The target is a DUF6504 domain-containing protein from unclassified Austwickia.

Target sequence: MRCMNEPIAVVLDEDVPVAFTWRGRSYVVREVLDHWRERRAWWRTALEAGDLVAEDLEERVWRVAASPGRALATGVYDLGRSRAWRLVRIAD

Starting nanobody, numbered sequentially along the chain: QVQLVESGGGSAQPGGSLRLSCAVSGSIDSITIMGWFRQAPGKQRELVARIFPQDGETNYADSVKGRFTISRDNGWNTVYLQSNSLKPEDSAVYYCNVFDINIAEGRLYKYWGQGTQVTVSS

All structures and binding effects described here are predicted by computation, not measured in a lab.

## Variant 1: D29N

The binder's D29, in CDR1, has no steady contact with the target. With D29N, predicted binding improves over the starting design, and this becomes the incumbent, the best design so far. N29 makes no steady contact either. The edit removes a negative charge, but the contacts don't explain the gain.

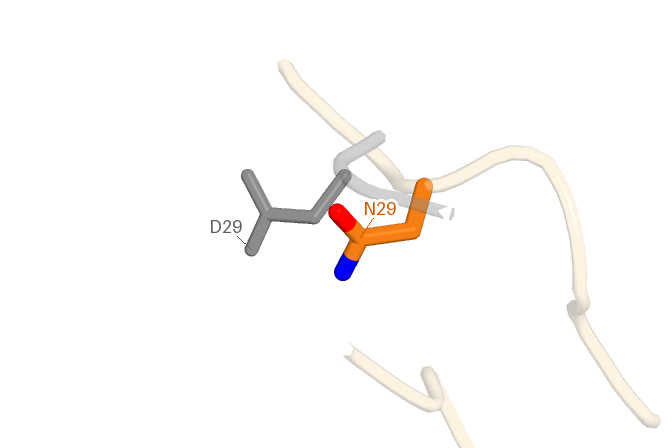
Close-up of D29N, with the old side chain gray and the new one orange; target residues, blue in these close-ups, are too distant to appear here. Throughout, dashed lines are the polar contacts of just the one model drawn; the description keeps to bonds found in a majority of the models.

## Variant 2: I101L

I101, in CDR3, packs against the target's V11 and A19. The binder with I101L is predicted to fall far short of the incumbent and is dropped. No reliable binding pose emerges. Leucine is just as hydrophobic but branches farther from the backbone, so this spot probably selects for shape.

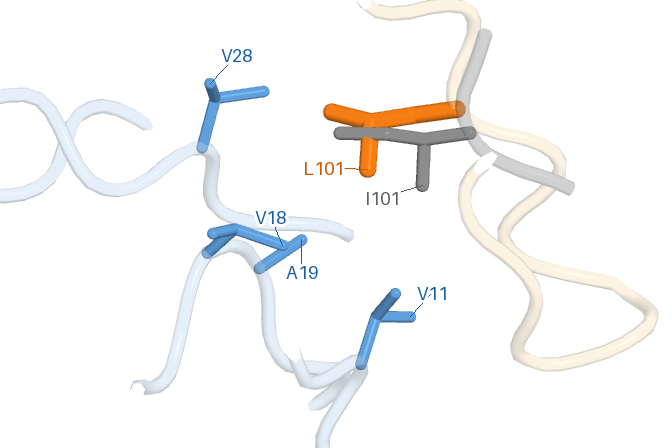
I101L with target V11, V18, A19 and V28.

## Variant 3: F52Y/G106A/K110H

F52, in CDR2, rests on the target's V28 and R30. In CDR3, G106 grazes target V11, and K110 forms a salt bridge with target D13. This variant is predicted to bind much worse, and the incumbent stays. The model cannot place it confidently. Histidine is mostly neutral and would weaken the salt bridge, while tyrosine adds a hydroxyl to a packed site. Either could be responsible.

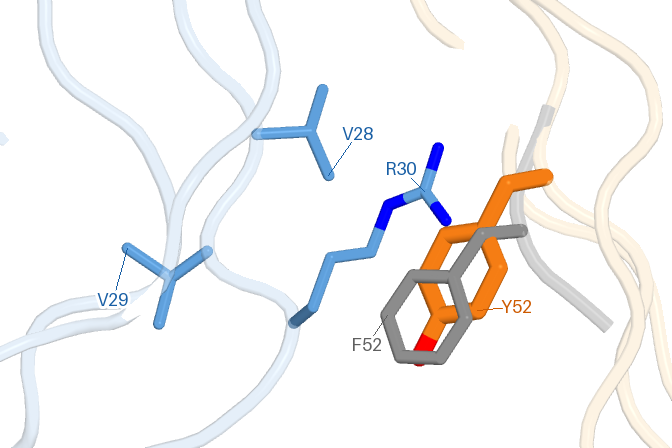
F52Y with target V28, V29 and R30.

## Variant 4: I31L

I31, in CDR1, only brushes the target's S26 and V28 in the incumbent. The predicted call for I31L is improved binding, so it is carried forward. L31 touches the same residues just as lightly. Leucine may sit more comfortably against this strand, though the contacts show no clear reason.

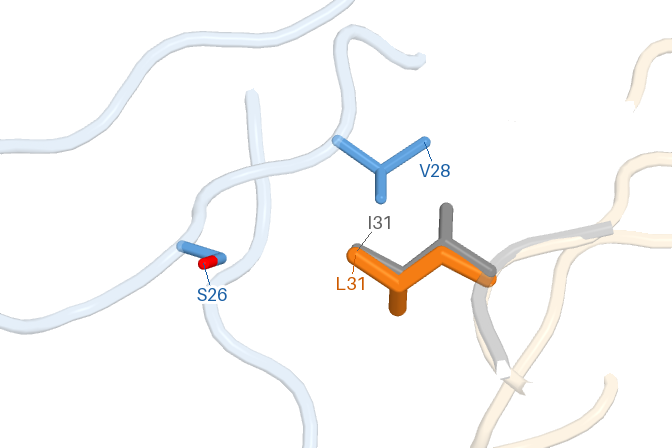
I31L with target S26 and V28.

## Variant 5: L31E/F99Y/I103F

L31 lightly touches target S26 and V28. In CDR3, F99 grazes target D13, and I103 packs on target S26. The binder with all three edits is predicted to roughly match the incumbent and is not kept.

Y99 hydrogen-bonds to and packs against D13, F103 spreads over the target's A19, S26 and Y27, and E31 only brushes V28. Elsewhere, binder N59 gains a hydrogen bond to the backbone of target R30, and binder I101 picks up V28 while binder P53 loses it. The added contacts may be offset by placing a charge beside hydrophobic V28, but the effects can't be separated.

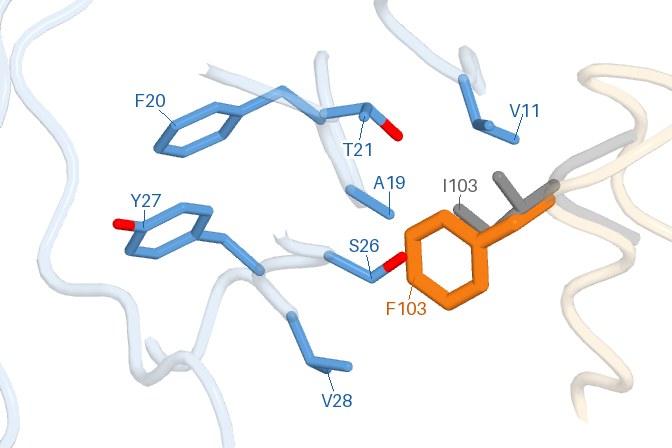
I103F with target V11, A19, F20, T21, S26, Y27 and V28.

## Variant 6: M34L

M34, in CDR1, makes no lasting contact with the target. The M34L variant is predicted to bind about as well as the incumbent, which stays. L34 also stays off the target, so this conservative swap probably leaves the binding surface alone.

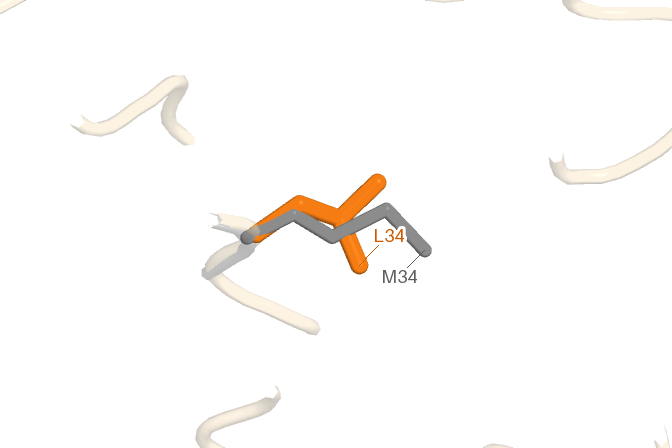
M34L, with no target residue near enough to draw.

## Variant 7: D55I/I101L/N102P

D55, in CDR2, grazes target S67 in the incumbent. I101 packs on target V11 and A19, and its neighbor N102 brushes V11. Predicted binding is greatly weakened, with no dependable pose, and the edits are discarded. I101L did this alone, so it could account for the result. Losing the aspartate or constraining CDR3 with proline may add to the damage.

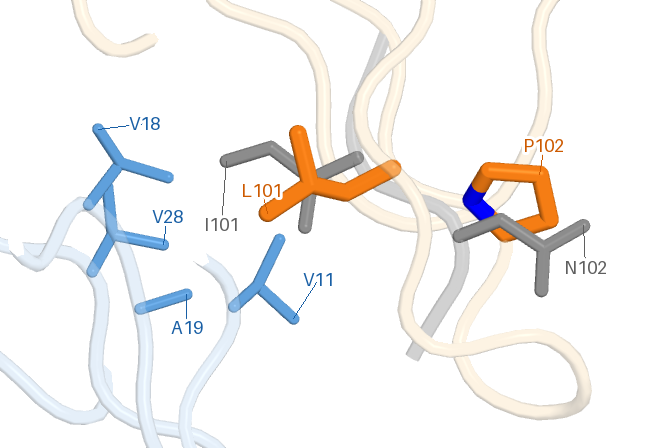
I101L and N102P laid onto the earlier design's pose, with target V11, V18, A19 and V28.

## Variant 8: I33T/N102L/L108M

I33, in CDR1, packs against target V28. In CDR3, N102 skims target V11 and L108 lies against target D13. The binder with these edits is expected to underperform the incumbent by a wide margin and is set aside. It has no convincing pose. Threonine puts a smaller, polar side chain against V28, and methionine is more flexible than leucine. Both are plausible costs, but no edit is isolated.

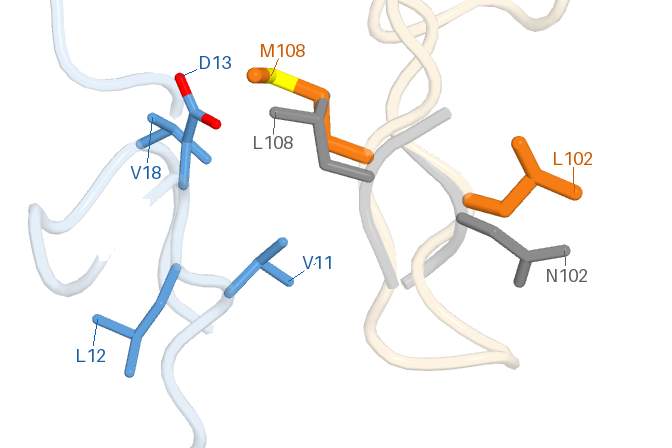
L108M and N102L with target V11, L12, D13 and V18.

## Variant 9: F52Y/I103L/K110D

F52 packs on target V28 and R30, I103 on target S26, and K110 pairs with target D13. This variant is predicted to bind far worse and is not kept. Its placement on the target is uncertain. K110D would turn an attraction to D13 into a repulsion, making it a natural suspect. As in variant 3, though, positions 52 and 110 change together, so neither can take the blame alone.

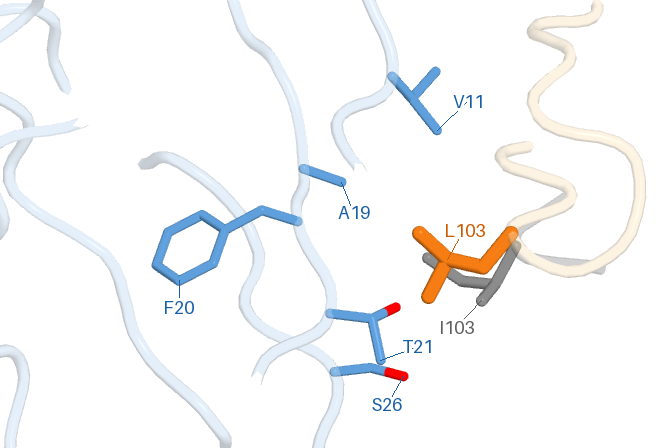
I103L with target V11, A19, F20, T21 and S26.

## Variant 10: F52I/Q54I/N102S

In CDR2, F52 covers target V28 and R30, while Q54 rests on G69 in a target loop. N102 lightly touches target V11. The prediction is sharply weakened binding, so the incumbent stands. No trustworthy pose is found. Isoleucine lacks the flat ring that can lie along a valine and an arginine, so F52I may be the problem, although the other edits could contribute.

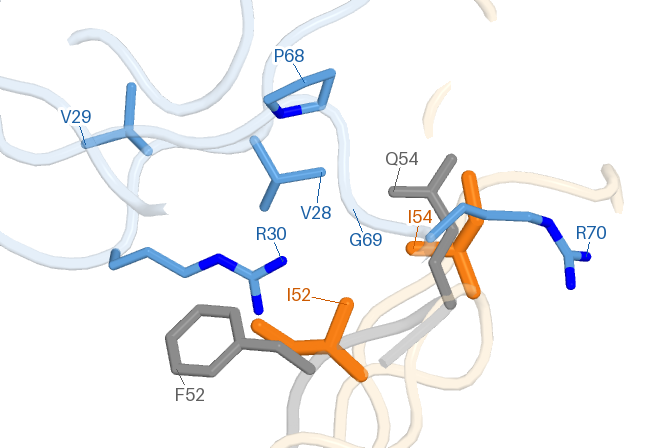
Q54I and F52I with target V28, V29, R30, P68, G69 and R70.

## Variant 11: I103V

I103 packs against target S26. The binder with I103V is predicted to match the incumbent, and isoleucine stays. The shorter V103 only skims the target's V11, T21 and S26. Loosening this contact has little apparent cost, which suggests that it contributes little.

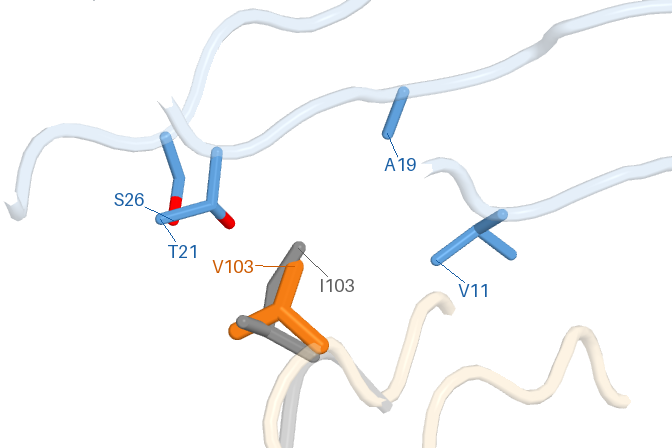
I103V with target V11, A19, T21 and S26.

## Variant 12: R107K

R107, in CDR3, makes only glancing contact with target V11. The R107K variant is expected to bind about equally well and is not adopted. K107 keeps the light touch and the positive charge, so arginine's guanidinium group seems to do nothing special here.

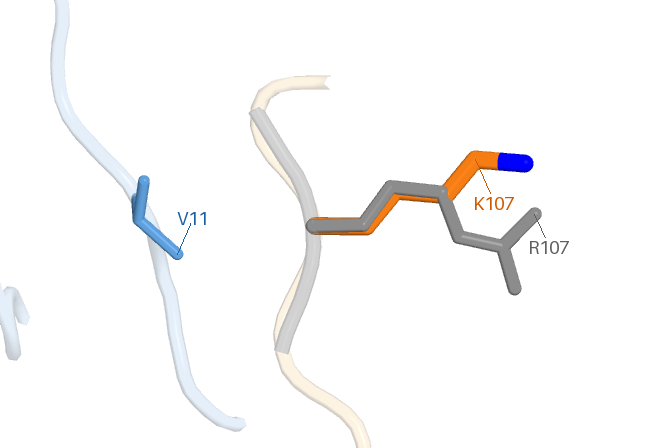
R107K with target V11.

## Variant 13: L31F

L31 sits lightly against target S26 and V28. For L31F, the computed call is weakened binding, and leucine is retained. F31 actually packs more fully on both residues, so more contact does not guarantee a better prediction. The rigid ring may nudge CDR1 or its neighbors out of their preferred positions.

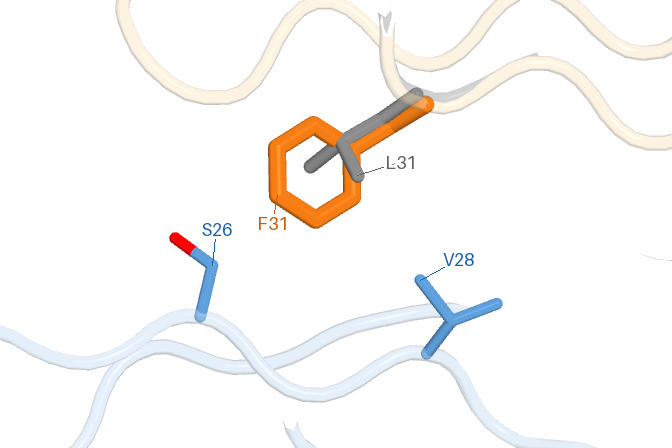
L31F with target S26 and V28.

## Variant 14: Q54I/E57G/G106A

Q54 packs on target G69. E57, also in CDR2, packs and forms a salt bridge with target R30 and hydrogen-bonds to target T74. G106 grazes target V11. The binder with these edits is predicted to outbind the incumbent and replaces it.

I54 now packs across the target's V28, S67, P68 and G69. G57 barely reaches R30, and A106 brushes target V10 and V11. Binder D55 gains a hydrogen bond to S67, and L31 settles onto target S26, while binder P53 and I103 lose their packing on V28 and S26, respectively.

Isoleucine plausibly suits the largely nonpolar patch between strand and loop, and removing E57 may leave room for D55, but credit belongs to the set. Q54I and G106A each appeared in an earlier losing variant, which shifts suspicion toward their partners there.

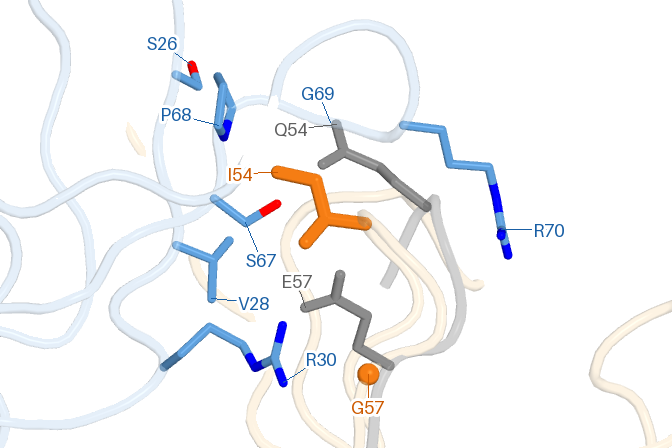
Q54I and E57G with target S26, V28, R30, S67, P68, G69 and R70.

## Variant 15: D55T

D55 now forms a salt bridge with target R30, hydrogen-bonds to target S67 and T74, packs on S67 and makes a backbone hydrogen bond to target R70. The D55T variant is predicted to bind much worse and is dropped. It yields no reliable pose. Threonine can hydrogen-bond but has no charge, and with E57 gone, it probably leaves R30 without an acidic partner.

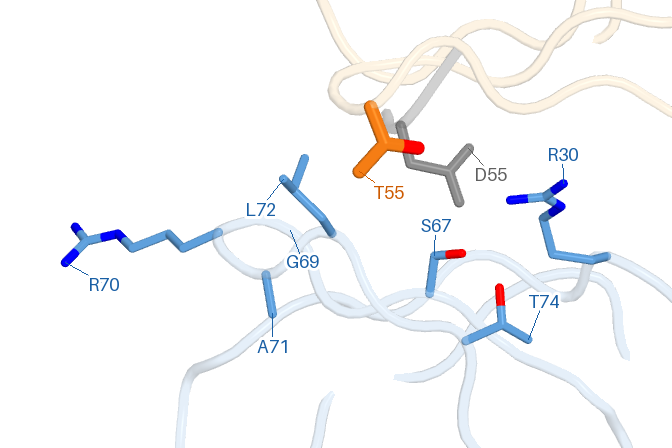
D55T with target R30, S67, G69, R70, A71, L72 and T74.

## Variant 16: I103V

In the current incumbent, I103 only brushes the target's V11, A19, T21 and S26. Predicted binding with I103V is essentially unchanged, so the edit is not kept. V103 loses A19 and keeps the other light contacts. The same answer in two backgrounds suggests that isoleucine's extra carbon matters little.

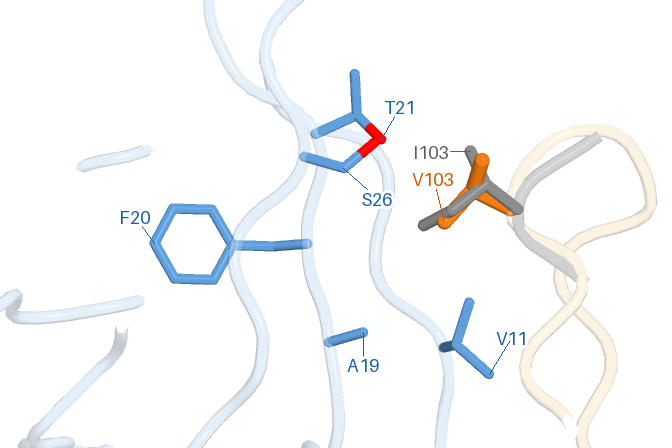
I103V with target V11, A19, F20, T21 and S26.

## Variant 17: P53I/N59P/N102R

In CDR2, P53 grazes target R70 and N59 grazes target R30. N102 lightly touches target V11. The binder with these edits is predicted to outperform the incumbent and takes its place.

I53 has no steady target contact, while P59 and R102 keep their predecessors' light touches. Binder L31 gains packing on target V28. Removing one proline and adding another may reshape CDR2 favorably, but the contacts explain little and no edit can be singled out.

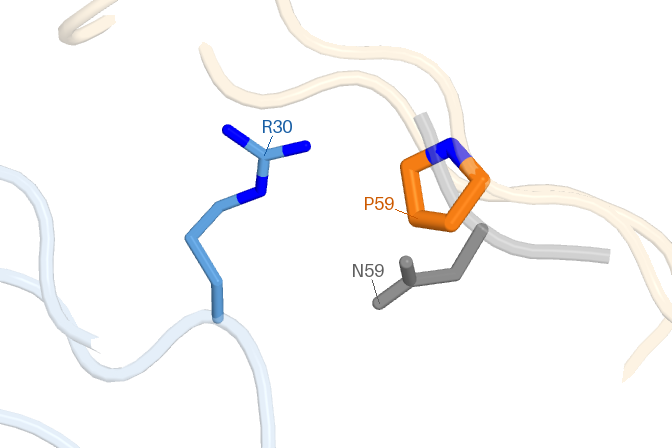
N59P with target R30.

## Variant 18: I33L/F52E/L108I

I33 packs on target V28, F52 on target V28 and R30, and L108 on target D13. This variant is predicted to bind far worse, and the incumbent stays. The model finds no convincing pose. Glutamate could in principle pair with R30, but it gives up the ring and brings a charge next to V28. The two changes in branching may also disturb the fit.

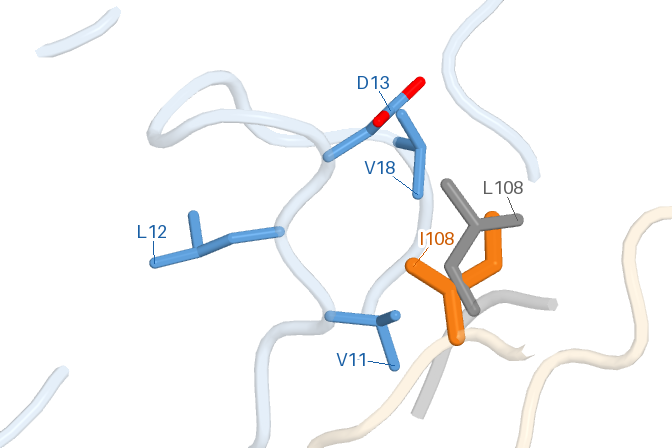
L108I with target V11, L12, D13 and V18.

## What this target wants

The best design overall is variant 17, which carries D29N/I31L/P53I/Q54I/E57G/N59P/N102R/G106A. It has a confidently modelled interface and is predicted to bind far better than the start.

Final sequence: QVQLVESGGGSAQPGGSLRLSCAVSGSINSLTIMGWFRQAPGKQRELVARIFIIDGGTPYADSVKGRFTISRDNGWNTVYLQSNSLKPEDSAVYYCNVFDIRIAEARLYKYWGQGTQVTVSS

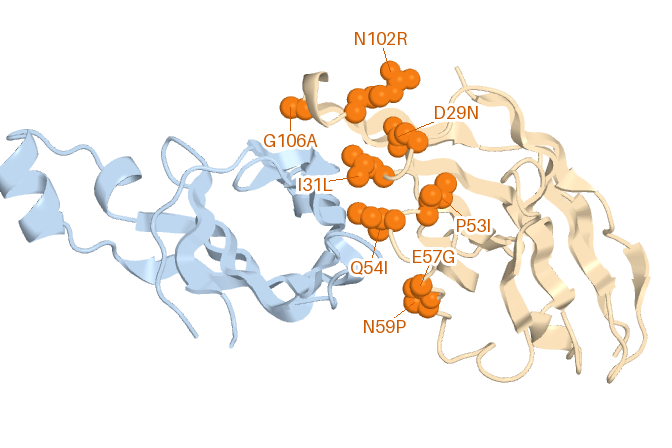
The final complex, with the target pale blue, the binder pale orange and side chains that differ from the start as orange spheres.

The predictions favor hydrophobic cover for target V28, supplied by the binder's L31, I33, F52 and I54. Leucine does better at 31 than isoleucine or phenylalanine. F52 also packs on target R30, and every variant replacing it fares badly, though always alongside other edits. I54 extends the packing to target S67, P68 and G69, and its backbone hydrogen-bonds to that of target R70.

The models also favor complementary charges: binder D55 against target R30, and binder K110 against target D13, with binder L108 packed alongside. The evidence is direct for D55, while K110 changes only in combinations. The binder's framework R72 lies near target R70, a possible repulsion that no variant tests.

On target V11 and A19, the predictions favor isoleucine at binder position 101, where even leucine is very costly. Binder positions 34, 103 and 107 tolerate conservative single swaps without gaining from them. Avoid reshaping I101, neutralizing D55 or putting phenylalanine at 31, and be wary of removing the F52 ring or the K110 charge.